Antibody Fv design against Thalassospira recombinase RecA

The target was recombinase RecA from Thalassospira, possibly a single domain of it: MKNYIQAGSSLLFVNATGATIASGSPVVVGSQIGVAAVDIADGESGTVQMCDVFSLPKSAGSAIVQGDAVIFDVAASAFVPSSEAPAEGDIVGACTAWEAAESAATSVVVKINTGVGTVTPA

The starting Fv, with heavy (H:) and light (L:) chains each numbered sequentially, was: VH: QVQLVQSGAEVKKPGASVKVSCKASGYTFIRYYINWVRQAPGQGLEWMGDIDAKDGTTQYDKKFQGRVTMTRDTSISTAYMELSRLRSDDTAVYYCARSRPLGPGFEYMSVWGQGTTVTVSS VL: DIQMTQSPSFLSASVGDRVTITCRASQGISYGLAWYQQKPEKAPKRLIYAASNLASGVPSRFSGSGSGTEFTLTISSLQPEDFATYYCQQGYSDTLTFGQGTKLEIK

Modelled complex:
Amino acid sequence: MKNYIQAGSSLLFVNATGATIASGSPVVVGSQIGVAAVDIADGESGTVQMCDVFSLPKSAGSAIVQGDAVIFDVAASAFVPSSEAPAEGDIVGACTAWEAAESAATSVVVKINTGVGTVTPA
Amino acid sequence: QVQLVQSGAEVKKPGASVKVSCKASGYTFIRYYINWVRQAPGQGLEWMGDIDAKDGTTQYDKKFQGRVTMTRDTSISTAYMELSRLRSDDTAVYYCARSRPLGPGFEYMSVWGQGTTVTVSS
Amino acid sequence: DIQMTQSPSFLSASVGDRVTITCRASQGISYGLAWYQQKPEKAPKRLIYAASNLASGVPSRFSGSGSGTEFTLTISSLQPEDFATYYCQQGYSDTLTFGQGTKLEIK
Repeated sequence: MKNYIQAGSSLLFVNATGATIASGSPVVVGSQIGVAAVDIADGESGTVQMCDVFSLPKSAGSAIVQGDAVIFDVAASAFVPSSEAPAEGDIVGACTAWEAAESAATSVVVKINTGVGTVTPA
Repeated sequence: QVQLVQSGAEVKKPGASVKVSCKASGYTFIRYYINWVRQAPGQGLEWMGDIDAKDGTTQYDKKFQGRVTMTRDTSISTAYMELSRLRSDDTAVYYCARSRPLGPGFEYMSVWGQGTTVTVSS
Repeated sequence: DIQMTQSPSFLSASVGDRVTITCRASQGISYGLAWYQQKPEKAPKRLIYAASNLASGVPSRFSGSGSGTEFTLTISSLQPEDFATYYCQQGYSDTLTFGQGTKLEIK
């Protein structure tokens, strides 16, 4: 196979956010959600995981059911249930809840990039 | 459809206070910040501060600290800016504008109100 | 506070001209810059966000470039409706700041 490049589980990400991205944090990559494998200083590059299952931040206040097509709230850097109305910049349809999370929970187990995400317009 | 509608023009004497309202419609109010920006006649734009509509957290520019109070009422999707101890150089058009942080270092105003003229004269 | 300095403050140009406006930050702000257009007696309108992203409904003759401390707004072929005042705004820090403005006048 002459067109194979690499396994698609991670990519190199250039951090232009203005702040350090902590290892384990969710990272917006176009319409998808990555997870930083290391701390990535502003202006630097680092590895971002693009598949698999992670415990990631959740906004409290609403329960998430298993299998939910969770929304990534870009302002909070946290997931909310698919029943929430998305706001500008939110990523819809990219990730799936791997486990249920109670209303008060501040984390949720998510399989990232199970779908083709959409960036919510202004 | 997305709209910010401000209260009407005000004429005030020096030493008084003014409270301007900004009613939001067409979007989920608590998912966005409301900024207040003023413009004196013939002058540029001056950011005064913002409020997170969800929890009421505020940031004020140091020039206005101690004179400005920003609040909101989520039940009617309305933000308020109150400026006290008015002086003649507070004569300006006051705008509300919604924003959403799209990550650290990524906050921009997407929709603006029509402006409220406040005139301070003896 | 991050100071934003625009140049020029005034610009006279003809319909069809290519126009460039520069904005400089007092410190590095990555891509944390927006451009706004304001016509007389009107609220500002967002043109560009994150230094180079065209806002919805904005004509393609508008473009933005730059990062760090130096940013540029370009109008590739000036139209009659483009005569306005233009502002840059840094969104990098918690306290936002605007440039002083560039008034674009018809020659």

All structures and effects of edits described here were predicted by computation, and none was measured.

The first mutant put glutamate in place of H:Arg100 in CDR-H3 and histidine in place of L:Tyr92 in CDR-L3. The arginine formed salt bridges with target Asp73 and Asp90, and the tyrosine hydrogen-bonded to the backbone of target Gly18. Predicted binding diminished, so the starting design remained the template. No reliable pose emerged, but an acid facing those aspartates would plausibly be repelled.

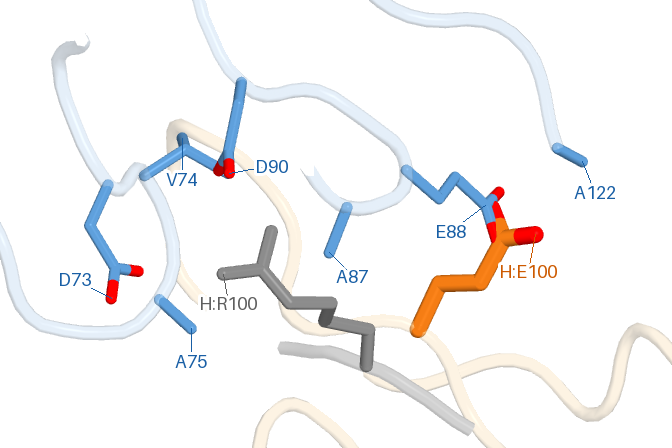
Glutamate in place of H:Arg100, overlaid on the template's pose near target Asp73, Glu88 and Asp90, with the old side chain gray, the new one orange and the target blue. Throughout, dashed lines are the polar contacts of just the one model drawn; the discussion ignores those that don't recur across predictions.

Next came glutamine in place of L:Ser30 in CDR-L1 and glutamate in place of L:Tyr92, residues that bonded to the target backbone at Ala16 and Gly18, respectively. Computed binding was down against the template. The mutant's placement was uncertain, though either edit could have disturbed those bonds.

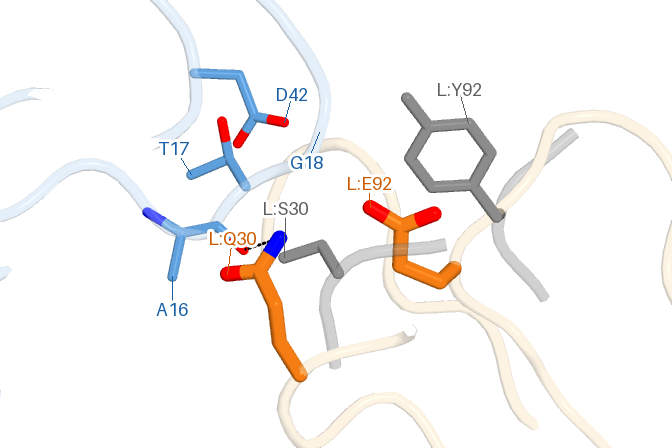
Glutamine in place of L:Ser30 and glutamate in place of L:Tyr92, near target Ala16 and Gly18.

In CDR-H3, threonine went in place of H:Gly105, which had no stable contact, and tyrosine in place of H:Phe106, which rested against target Thr17. Incorporating them was predicted to boost affinity greatly, and this mutant became the template. H:Thr105 hydrogen-bonded to the target backbone at Thr17, and H:Tyr106 did so at Ala16 and Gly18 while packing along that loop. L:Ser30 switched its bond from target Ala16 to Asp42. A closer fit to the loop probably helped, though neither edit was tested alone.

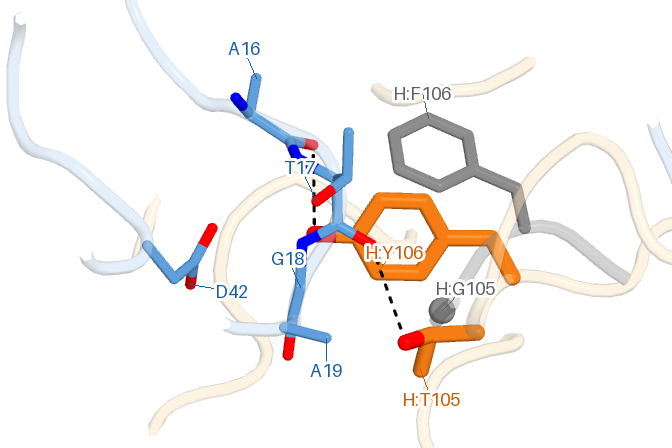
Threonine in place of H:Gly105 and tyrosine in place of H:Phe106, beside target Ala16 to Ala19.

Leucine in place of H:Gly103, which grazed target Val74, was paired with methionine in place of H:Ser110, which hydrogen-bonded to target Glu88. Against the template, this CDR-H3 mutant's modelled binding was judged far worse. Its contacts were unresolved, but methionine lacks serine's hydroxyl and may have forfeited the bond.

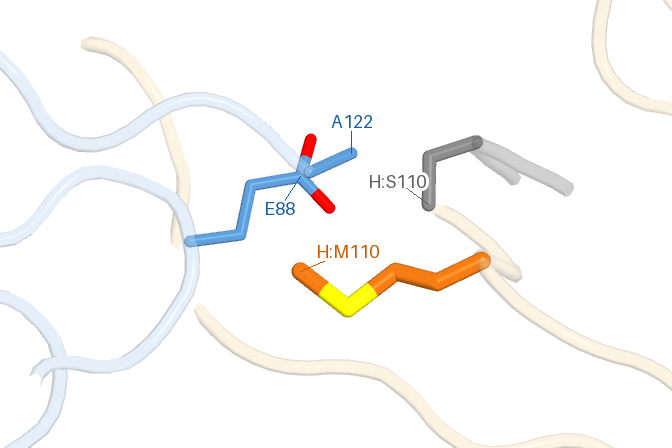
Methionine in place of H:Ser110, near target Glu88 and Ala122.

Another mutant had glutamine in place of L:Ser30, then bonded to target Asp42, and phenylalanine in place of L:Tyr31, which lay against target Ala16. Expected binding diminished. Glutamine kept the Asp42 bond and added one to the backbone of target Gly18, while phenylalanine still met Ala16, so the contacts did not explain the decline.

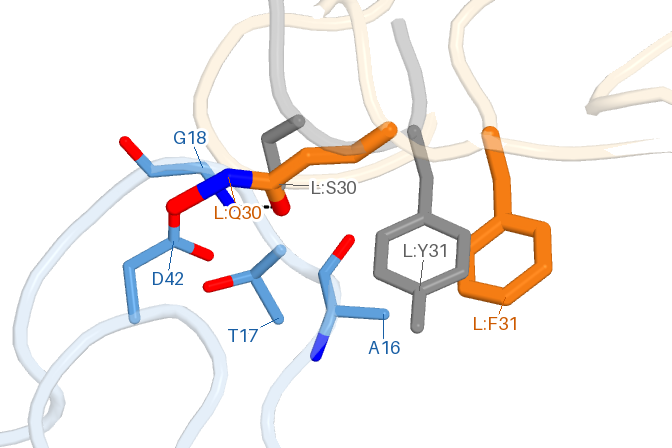
Glutamine in place of L:Ser30 and phenylalanine in place of L:Tyr31, near target Ala16 and Asp42.

Valine went in place of both H:Arg98, a CDR-H3 residue brushing target Glu88 and Ala122, and L:Tyr31, the partner of target Ala16. Predicted binding was sharply down against the template, with no dependable pose. Removing a positive charge near Glu88 or shrinking the side chain against Ala16 could have been responsible.

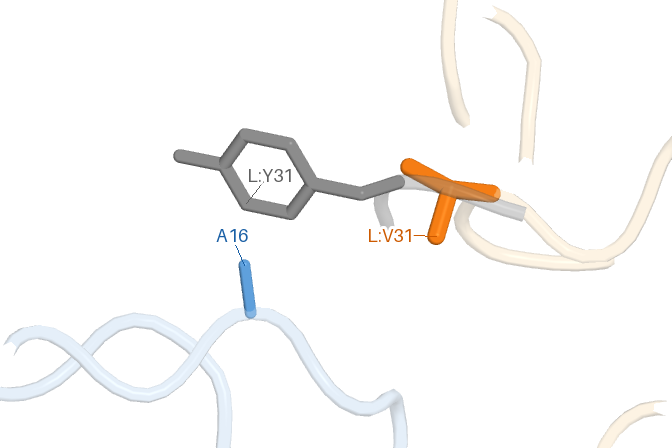
Valine in place of L:Tyr31, beside target Ala16.

Leucine in place of H:Thr28, which skimmed target Ala85 from CDR-H1, accompanied tryptophan in place of H:Tyr106, which held target Ala16 to Gly18. Incorporating them was expected to reduce affinity greatly. The complex could not be modelled confidently; the larger indole may have fitted poorly against the loop.

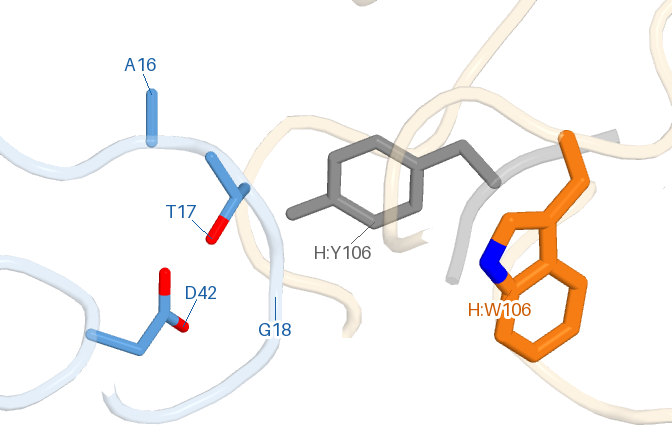
Tryptophan in place of H:Tyr106, overlaid on the template's pose near target Ala16 to Gly18.

Isoleucine then went in place of H:Arg98, at the fringe of target Glu88 and Ala122, and glutamine in place of H:Tyr106, on the target's Thr17 loop. Computed binding was judged far worse than the template's, and no settled pose appeared. Loss of the arginine's charge was again a possible cause, as was loss of aromatic packing.

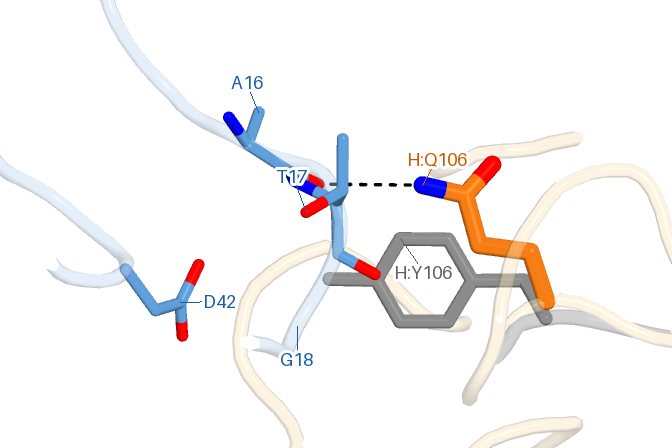
Glutamine in place of H:Tyr106, near target Ala16 to Gly18 and Asp42.

The next mutant carried phenylalanine in place of H:Tyr32 in CDR-H1 and tryptophan in place of L:Tyr31. The former tyrosine packed against target Ala87 and Glu88 and bonded to the Glu88 backbone; the latter touched target Ala16. Predicted binding diminished steeply. Without a trustworthy structure, the missing hydroxyls and tryptophan's bulk were only suspects.

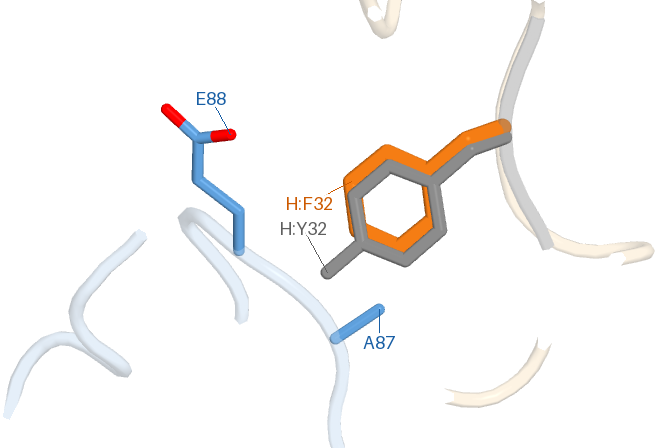
Phenylalanine in place of H:Tyr32, overlaid on the template's pose beside target Ala87 and Glu88.

Arginine in place of H:Pro104, which sat against target Thr17 and Ala19 from CDR-H3, came with methionine in place of L:Ser30, the partner of target Asp42. Modelled binding was far down against the template, and the pose was uncertain. Proline may have been shaping its loop, and methionine would substitute poorly for serine's hydrogen bond.

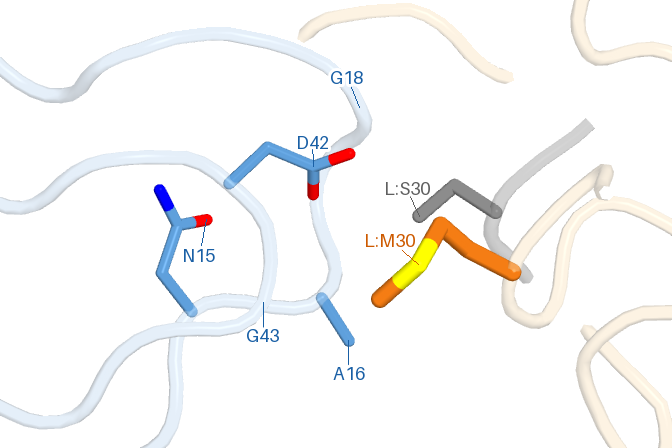
Methionine in place of L:Ser30, near target Ala16 and Asp42.

Glutamine went in place of H:Leu102, which leaned on target Glu88, and alanine in place of H:Pro104, beside target Thr17 and Ala19. Incorporating them was predicted to reduce affinity. Both new side chains made only glancing contact, and H:Thr105 lost its bond to Thr17. Looser packing apparently outweighed a new salt bridge from H:Arg98 to Glu88.

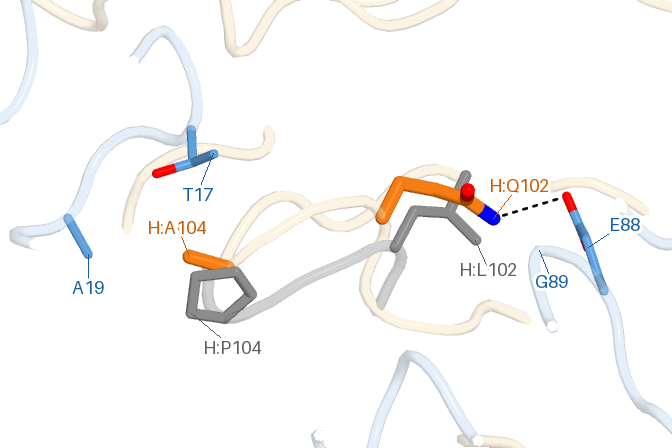
Glutamine in place of H:Leu102 and alanine in place of H:Pro104, near target Thr17, Ala19 and Glu88.

Histidine in place of H:Tyr32 and phenylalanine in place of H:Thr105 changed residues bonded to the target backbone at Glu88 and Thr17, respectively. Expected binding was judged far worse than the template's. No contacts could be assigned with confidence, but histidine may have fallen short of Glu88, or phenylalanine crowded the Thr17 loop.

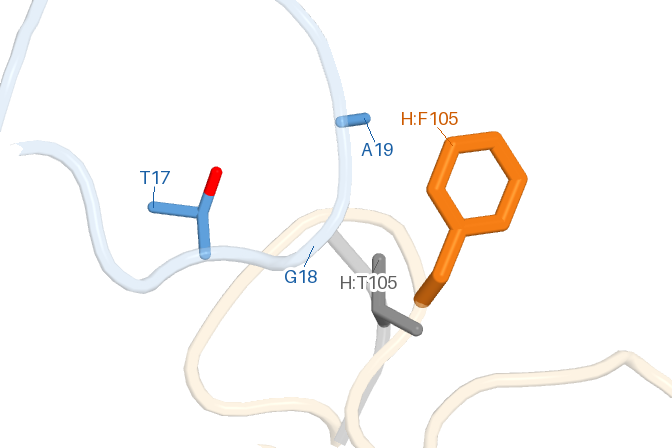
Phenylalanine in place of H:Thr105, beside target Thr17 to Ala19.

A further mutant put valine in place of H:Pro101, which lightly touched target Val74 and Ala75, and phenylalanine in place of H:Tyr106, bonded to target Ala16 and Gly18. Predicted binding was enhanced, and this became the template. Valine's contacts were similarly faint. Phenylalanine packed against target Thr17 and Gly18 without the hydrogen bonds, and H:Pro104 lost its packing with target Ala19. The contacts did not account for the gain, but suggested that the tyrosine's hydroxyl was dispensable.

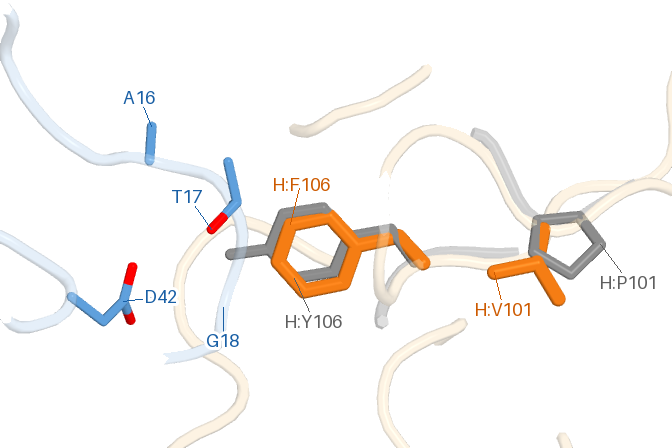
Phenylalanine in place of H:Tyr106 and valine in place of H:Pro101, with target Ala16 to Gly18 and Asp42.

Lysine went in place of H:Arg100, which bridged target Asp73 and Asp90, and histidine in place of H:Thr105, which bonded to target Thr17 and met Gly18. Computed binding was heavily down against the template, with no credible pose. Lysine kept the charge but perhaps could not engage both aspartates as arginine's branched tip did, and a ring at H:105 may again have been too bulky.

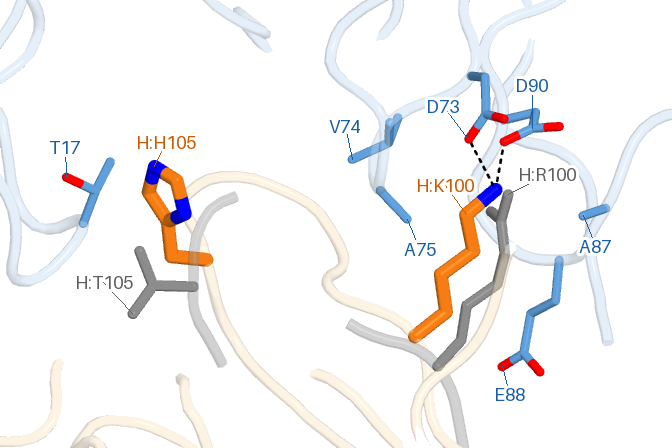
Lysine in place of H:Arg100 and histidine in place of H:Thr105, with target Thr17, Asp73 and Asp90.

Tyrosine in place of H:Gly103, which grazed target Thr17 and Val74, was combined with threonine in place of L:Asn53, a CDR-L2 residue without stable contact. Incorporating them was predicted to boost affinity, and both were kept. Tyrosine packed against target Thr17 and the strand residues Val27 and Val28, while L:Thr53 found no lasting partner. L:Ser30 regained its bond to target Ala16, but H:Thr105 lost its hold on target Thr17 and Gly18, and H:Phe106 its packing against Thr17. The new hydrophobic contact was a likely benefit, though the edits were not separated.

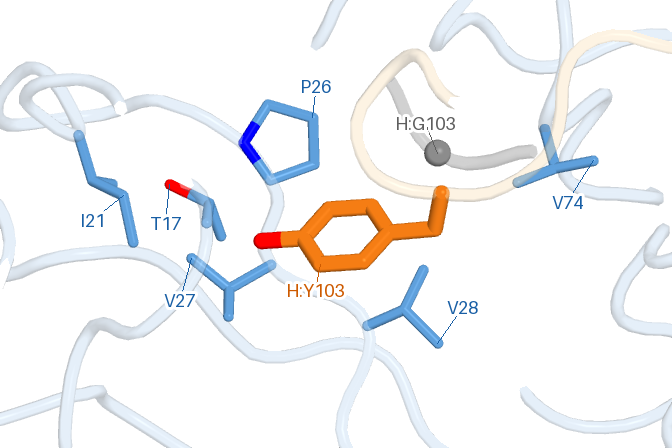
Tyrosine in place of H:Gly103, near target Thr17, Val27, Val28 and Val74.

That mutant was the best overall, with predicted binding far better than the start's. It carried H:Val101, H:Tyr103, H:Thr105 and L:Thr53: VH: QVQLVQSGAEVKKPGASVKVSCKASGYTFIRYYINWVRQAPGQGLEWMGDIDAKDGTTQYDKKFQGRVTMTRDTSISTAYMELSRLRSDDTAVYYCARSRVLYPTFEYMSVWGQGTTVTVSS VL: DIQMTQSPSFLSASVGDRVTITCRASQGISYGLAWYQQKPEKAPKRLIYAASTLASGVPSRFSGSGSGTEFTLTISSLQPEDFATYYCQQGYSDTLTFGQGTKLEIK

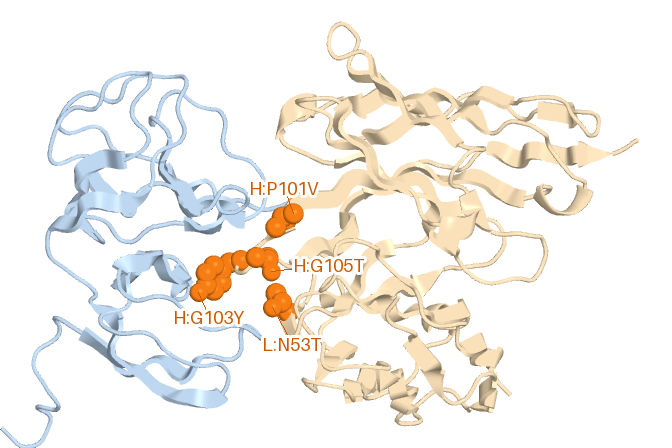
The final complex, with the target pale blue, the binder pale orange and side chains differing from the start as orange spheres.

The predictions favored a binder that engaged both the target's acidic patch and its Thr17 loop. At the patch, arginines at H:31 and H:100 paired with target Asp73 and Asp90. Target Glu88 took a salt bridge from framework residue L:Arg46, hydrogen bonds from H:Tyr32 and H:Ser110, and packing from H:Leu102. Along the loop, the favored residues were proline at H:104, a compact threonine at H:105, phenylalanine or tyrosine at H:106, serine at L:30 and tyrosine at L:31. Valine at H:101 met target Ala75, and an aromatic ring at H:103 reached target Val27 and Val28.

The predictions disfavored replacing H:Arg98 or H:Arg100, loosening the packing at H:102 and H:104, rings at H:105, tryptophan or glutamine at H:106, longer side chains at L:30 or H:110, and exchanging the tyrosines at H:32, L:31 or L:92. Because every edit came paired with another, each single-position preference remained an inference.